User: How does a nanobody grip a site where greasy side chains lie among charges of both signs? The target is an ArsR family transcriptional regulator from Thermoprotei.

Target sequence: MRRPVPIEALIMDLIRDKGDMWFNDLMQALRAWYPDVTEKEVLMALMRLELSRLIIVQKVVRKDGATYHIRVVKD

Starting nanobody: EVQLVESGGGVVQPGGSLRLSCAASGFTLDYFINYWYRQAAGIERELIASIVGDSIIDYVKSVKGRFTISRDNSENTMYLQMNSLRAEDTGLYYCATLAADRRTRRPTVHWGQGTLVTVSS

Modelled complex:
């Protein structure tokens, strides 16, 4: 499947309305656009966005494993 | 006023090489995510390579090993070295960057106008 728009741009559009998202909600929303997107691809995109200082990725550890909370950088 | 201008496209034989340039103005490339895309006639454009900073580089499978993305921060220019060109590499090549607009603070993809690469026997 071709992806004519960078995954990072879709992530920013999705998060901007709410200011933040949990990783599972982000995956669900992204798969409406790109059904074959993998968690690894999205985590790599989140890393690129964080390196660009556009988001903050917070790892949250729970009893059943880790997940991520993503928020837009304000400033 | 963010601007991206591609150059270096042309006609080349199969197996040949071309080097594309993407000159940026109105912002600096080095802190943003930068991309090369291509579009063949009749299909949607596709990502072929990305770079963040100096060291986070990704390629799609069809170009890996043949294409090299790089950036010269002193010239505020990104490059795509294309080797071992094939007929299926023919298309309009775009550079793009995801950057926050200074006025609106909205992250936006900025696209160049494209440079045409034709690989013909």
């Amino acid at each position: 499947m071709r992806r004519p728009v960078p995954i990072e741009a879709l992530i920013m559009d999705l998060i901007r309305d709410k200011g933040d998202m949990w990783f599972n909600d982000l995956m669900q929303a992204l798969r409406a656009w790109y059904p074959d997107v993998t968690e690894k691809e999205v985590l790599m995109a989140l890393m690129r966005l964080e390196l660009s200082r556009l988001i903050i990725v917070q790892k949250v550890v729970r009893k059943d494993g880790a997940t991520y909370h993503i928020r837009v950088v304000k400033d | 006023e963010v601007q991206l201008v591609e150059s270096g496209g042309g006609v080349v034989q199969p197996g040949g090489s071309l080097r594309l340039s993407c000159a940026a103005s109105g912002f600096t490339l080095d802190y943003f995510i930068n991309y090369w895309y291509r579009q063949a006639a009749g299909i949607e454009r596709e990502l072929i390579a990305s770079i963040v900073g100096d060291s986070i580089i990704d390629y799609v499978k069809s170009v890996k090993g043949r294409f090299t993305i790089s950036r010269d921060n002193s010239e505020n220019t990104m490059y795509l070295q294309m080797n071992s060109l094939r007929a299926e590499d023919t298309g309009l090549y775009y550079c793009a960057t995801l950057a926050a607009d200074r006025r609106t603070r909205r992250p936006t993809v900025h696209w160049g106008q494209g440079t045409l690469v034709t690989v013909s026997s």

Model: It has to cover nonpolar surface on helices and loops while leaving charged groups with a partner or access to water. All structures and binding outcomes here are computer predictions, with outcomes based on a model's interface score rather than measurement. Numbering runs sequentially along each chain, without an antibody scheme. Each mutant is compared with the reference, the best design so far.

User: What does Y35W do in the binder's CDR1?

Model: Predicted affinity decreases. Y35 rests against target P6 and E8 and hydrogen-bonds to E8. Tryptophan touches both but loses the bond, and binder L98 also parts from E8. The tyrosine hydroxyl seems well placed for this carboxylate.

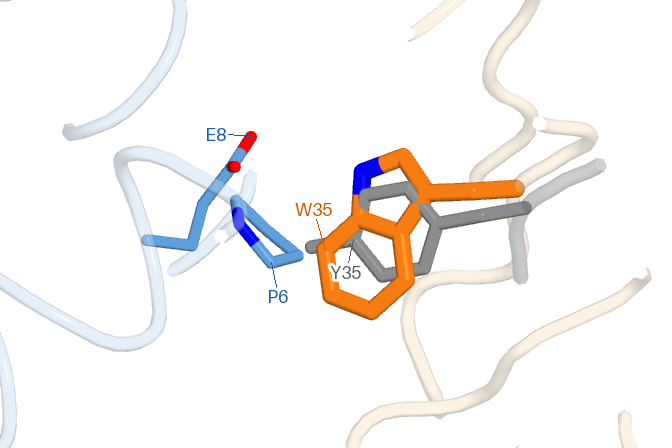
Y35W beside target P6 and E8, with the old side chain gray, the new one orange and target residues blue. The close-ups each come from a single predicted structure, whose polar contacts are dashed; a bond that most other predictions lack is treated as absent in the text.

User: And L98H, in CDR3?

Model: This mutant is far inferior by the score. L98 lies against target E8 and L54, whereas histidine yields no reliable binding arrangement. A polar ring may be a poor substitute for leucine's hydrocarbon, though there are no dependable new contacts to examine.

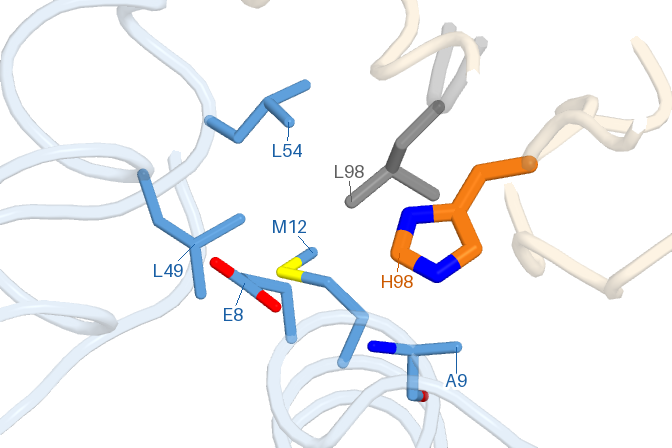
L98H with target E8, A9, M12, L49 and L54.

User: What about A100R in the same loop?

Model: The predicted effect is positive, and this mutant becomes the reference. Alanine only grazes target L54. Arginine lies along L54 and D75 and hydrogen-bonds to the target backbone at V73. Its length probably lets it cover nonpolar surface while delivering a donor beyond.

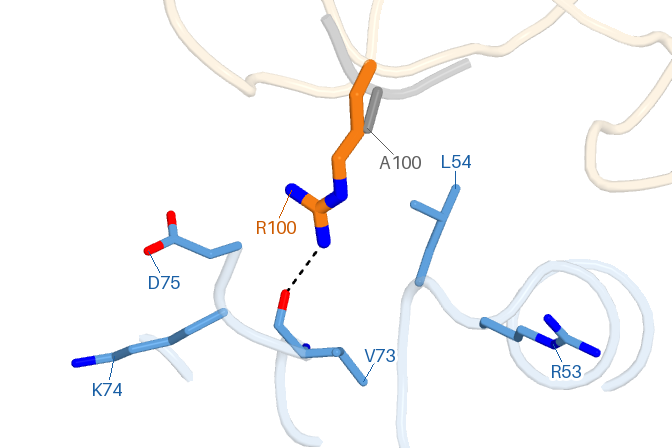
A100R near target L54, V73 and D75.

User: How does I33Y fare in CDR1?

Model: It is strongly disfavored by the calculation. I33 nestles among target E8, R48 and L49, and with tyrosine the model cannot settle on a complex. The longer ring and its hydroxyl may not fit that space.

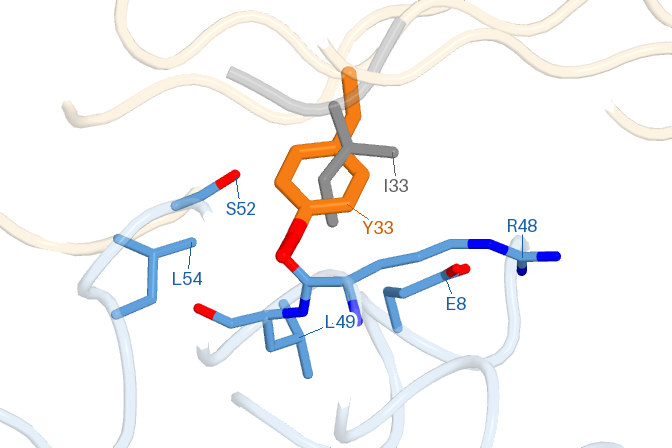
I33Y among target E8, R48, L49, S52 and L54.

User: What happens with L98N?

Model: Predicted affinity decreases sharply. Leucine's packing against target E8 and L54 gives way to an uncertain placement of the binder. Asparagine and histidine differ in shape but are both polar, suggesting that this position needs a nonpolar side chain.

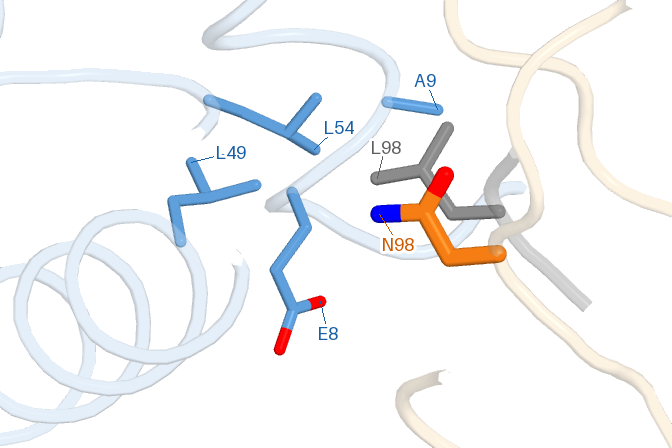
L98N with target E8, A9, L49 and L54.

User: Does R106Q, in CDR3, change anything?

Model: The score is essentially unchanged, so the reference keeps R106. That arginine touches target R16, bringing positive charges together. Glutamine preserves the contact without the charge, so any repulsion is apparently minor or offset.

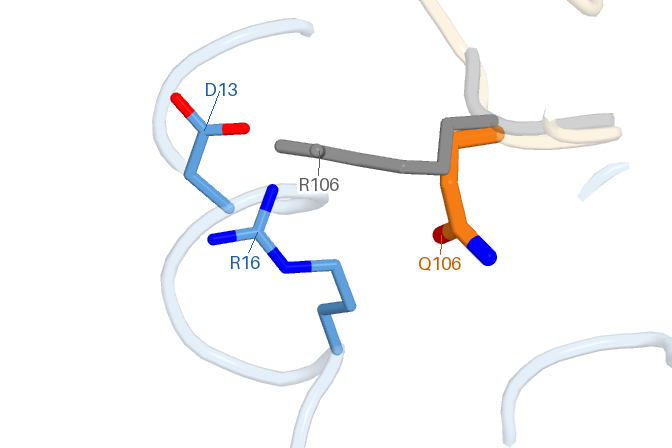
R106Q beside target D13 and R16.

User: What of V52M, in CDR2?

Model: The swap has a negative predicted effect. Valine touches target R48, and methionine extends to target L51 and S52 as well. However, binder I56 loses target L51, and binder E44 loses target P4. The added reach may come at the expense of existing packing.

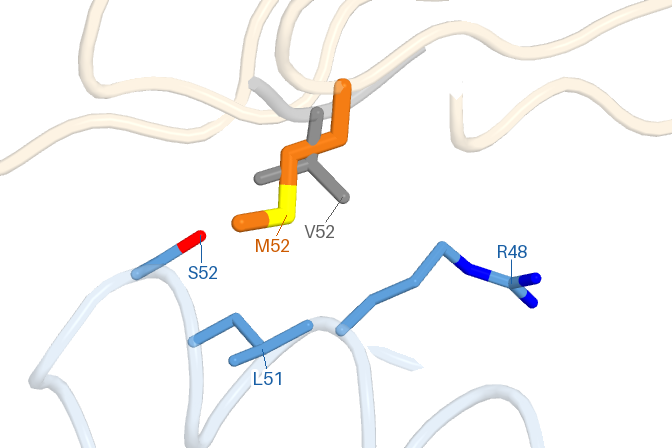
V52M with target R48, L51 and S52.

User: How about Y35N?

Model: By the score, it is greatly inferior. Tyrosine covers target P6 and bonds to E8, while the asparagine mutant has no trustworthy docked structure. Asparagine can donate hydrogen bonds too, but presumably lacks the reach and broad face needed here.

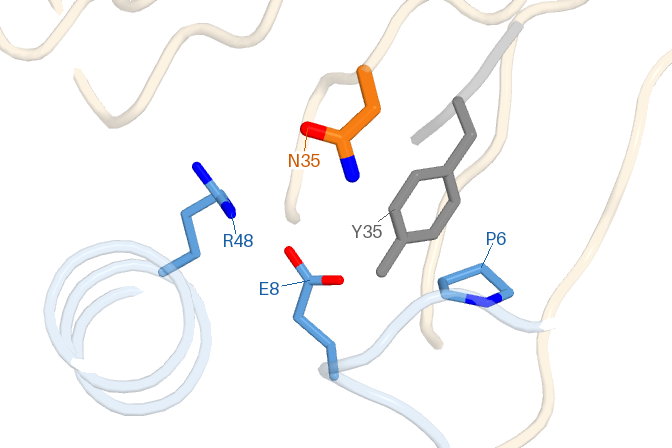
Y35N near target P6, E8 and R48.

User: And V52W?

Model: The calculation disfavors it. Tryptophan keeps valine's contact with target R48, adds L51 and hydrogen-bonds to target S52. Meanwhile binder I56 shifts from target L51 to M47 and R48, and binder D58 loses its salt bridge to R48. Again, extra bulk appears to disturb the neighbors.

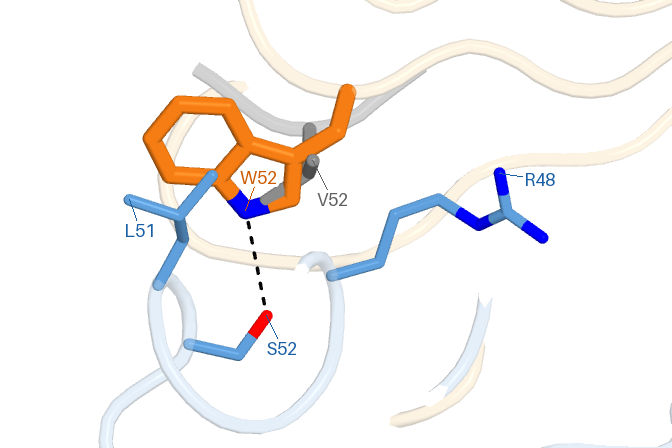
V52W with target R48, L51 and S52.

User: What does Y35I give?

Model: The predicted effect is strongly negative. The binder docks differently, with isoleucine against target V5 and P6, and tyrosine's bond to E8 is gone. Hydrophobicity alone seems insufficient to hold the original arrangement.

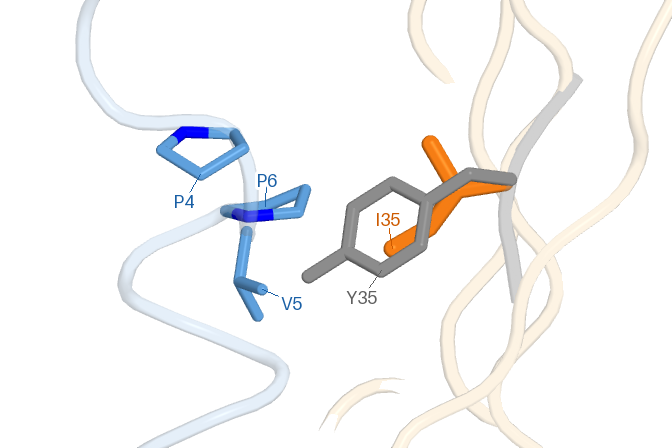
Y35I with target P4, V5 and P6, the old binder overlaid on the new pose.

User: How does R100Y compare?

Model: It is inferior by the score, so R100 stays. Tyrosine finds no consistent partner, giving up arginine's contacts with target L54, V73 and D75. Size alone therefore seems not to explain arginine's advantage over alanine, and flexibility or charge may matter.

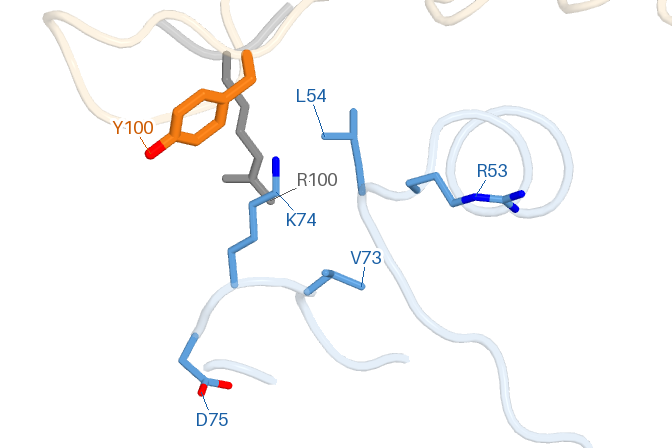
R100Y near target L54, V73 and D75.

User: What about I56F, in CDR2?

Model: Predicted affinity increases, and F56 joins R100 in the reference. Isoleucine reaches only target L51, while phenylalanine spreads over M44, M47, R48 and L51. Binder I33 also gains target S52. This helical patch of methionines, leucine and arginine's hydrocarbon stem plausibly suits a broad aromatic face.

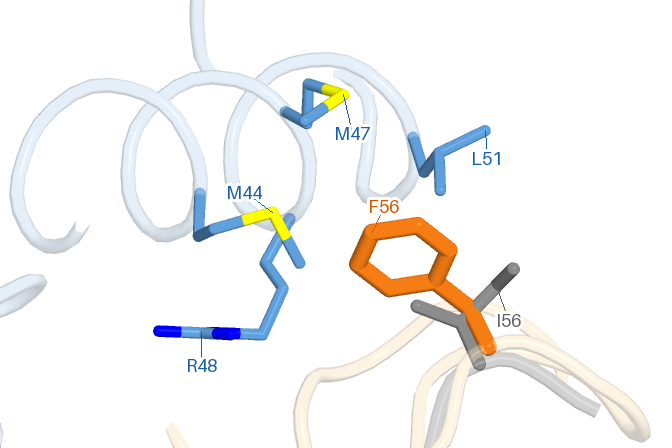
I56F with target M44, M47, R48 and L51.

User: And V109F, in CDR3?

Model: This swap is heavily disfavored by the calculation. Either side chain touches target P6, but with phenylalanine, binder Y37 and E44 lose target P4, and binder R45 loses its hydrogen bond to the P4 backbone. The ring may wedge the target's N-terminal segment away from the framework.

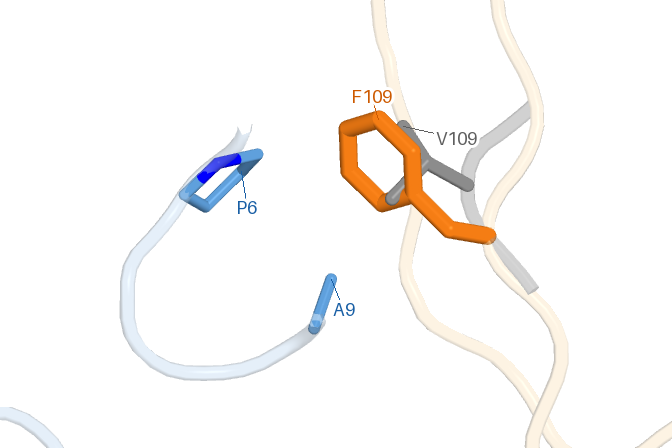
V109F beside target P6 and A9.

User: What does L98I do?

Model: Its predicted effect is negative. Isoleucine keeps target E8 but trades L54 for A9. Binder R100 also loses L54 and binder I33 loses target S52, although binder R105 gains target D75. The penalty is milder than with the polar swaps, suggesting that both greasiness and leucine's branching count.

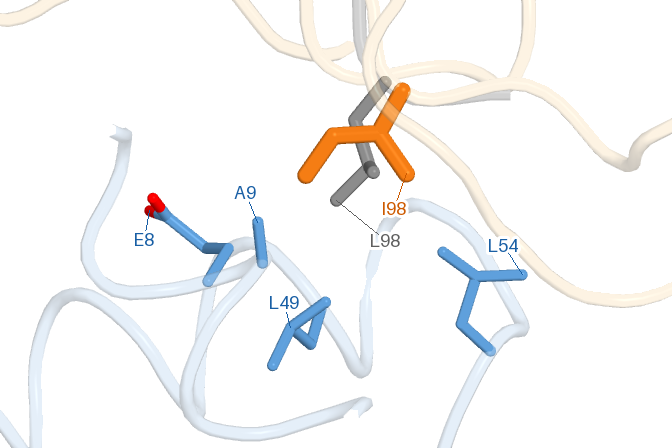
L98I with target E8, A9, L49 and L54.

User: How does P107F fare, also in CDR3?

Model: The mutant is inferior by the score. Phenylalanine meets target M12 and L54 as proline does, but binder L98 and R100 both lose L54, and R100's bond to target V73 disappears. Proline's compact, rigid ring may keep the loop in shape for those contacts.

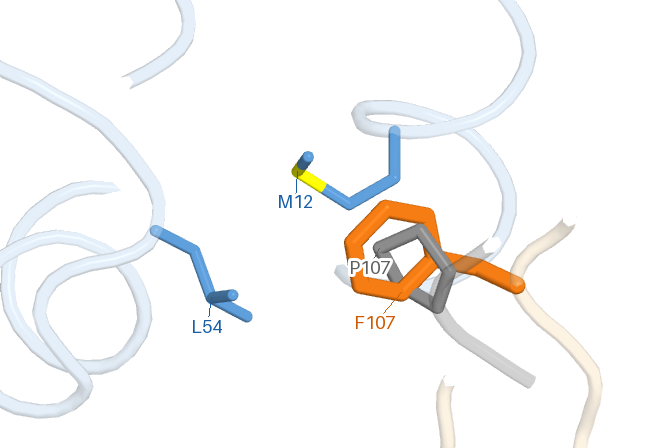
P107F beside target M12 and L54.

User: What does Y35W do on the present reference?

Model: Predicted affinity again decreases. Tryptophan still sits against target P6 and E8 without tyrosine's hydrogen bond, so the preference persists with binder R100 and F56 in place.

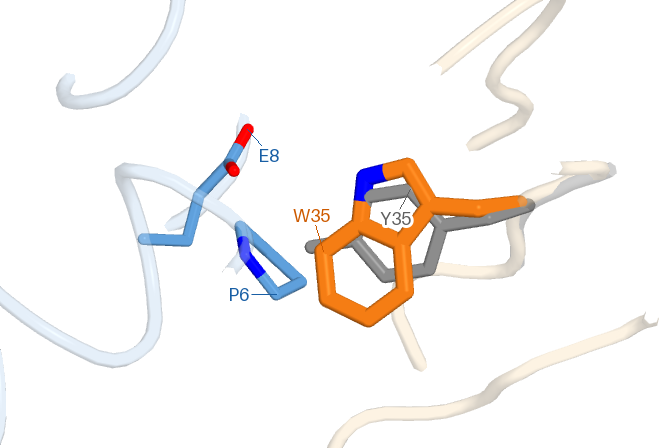
Y35W with target P6 and E8.

User: And V52Q?

Model: It is disfavored by the calculation. Glutamine retains valine's contacts with target R48 and L51, adding hydrogen bonds to the R48 backbone and target S52, which also bonds to the backbone of binder Y31. Yet binder I33 loses target L49 and S52, and binder D58 loses its bridge to R48. The new bonds apparently do not repay those losses.

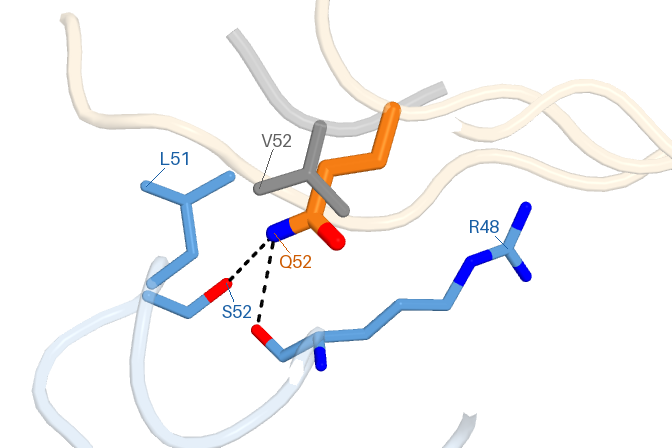
V52Q with target R48, L51 and S52.

User: What about R106Q on this reference?

Model: The predicted effect is neutral once more, and R106 remains. Glutamine leans on target R16 as arginine does, and removing the like charge brings no clear benefit.

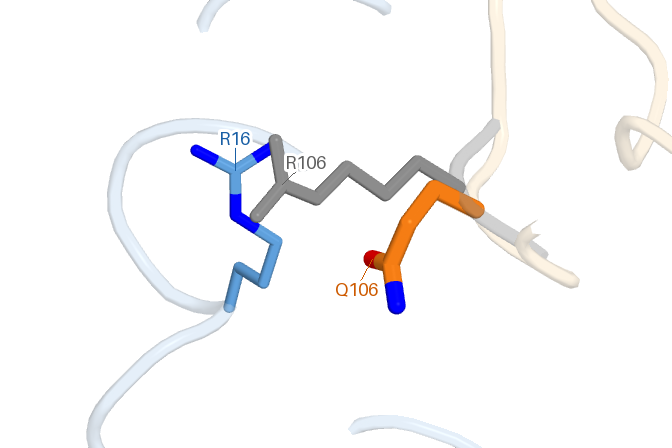
R106Q beside target R16.

User: What happens with Y31G, in CDR1?

Model: The mutant is superior by the score and becomes the reference. Tyrosine only brushes target L51, S52 and R53, and glycine scarcely reaches S52. These contacts do not explain the gain, though greater backbone freedom is one possibility.

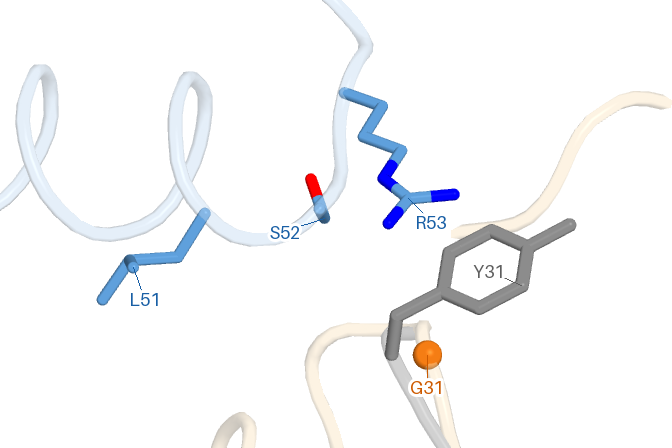
Y31G near target L51, S52 and R53.

User: Which design ranks highest overall?

Model: The one combining A100R, I56F and Y31G. It is far superior to the start by the score, and its interface is predicted with confidence.

Its sequence: EVQLVESGGGVVQPGGSLRLSCAASGFTLDGFINYWYRQAAGIERELIASIVGDSFIDYVKSVKGRFTISRDNSENTMYLQMNSLRAEDTGLYYCATLARDRRTRRPTVHWGQGTLVTVSS

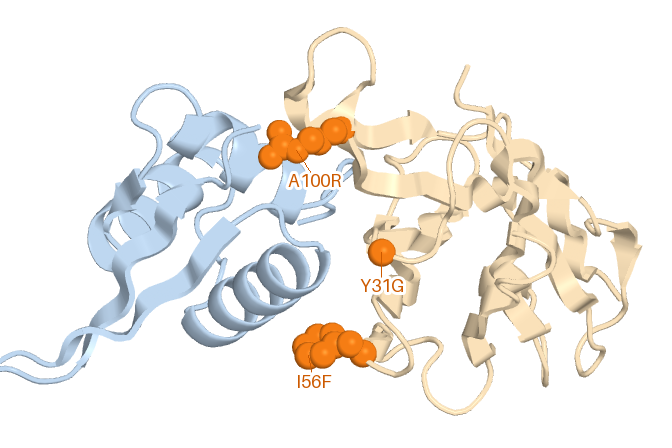
The whole final complex, with the target pale blue, the binder pale orange and side chains that differ from the start as orange spheres.

User: So what does this target want from a binder?

Model: The predictions favor a closely fitted center on the binder: I33 against target E8, R48 and L49, Y35 offering a ring to P6 and a hydrogen bond to E8, and L98 and P107 against target L54. Around it, they favor an aromatic F56 on the target's M44, M47 and L51 patch, a long R100 reaching the target's V73 backbone, compact valines at binder positions 52 and 109, and glycine over tyrosine at 31.

In the model, framework residues Y37, E44, R45 and W111 hold the target's N-terminal segment. Binder E46, D58, R105 and R106 form salt bridges with target R2, R48, D75 and D13, respectively. Of all these, only R106 is varied, and glutamine does about as well.

The calculation disfavors polar side chains at binder position 98, the tested replacements for Y35, tyrosine at 100, and added bulk at 33, 52, 107 or 109. It tends to favor new contacts where the neighbors keep theirs.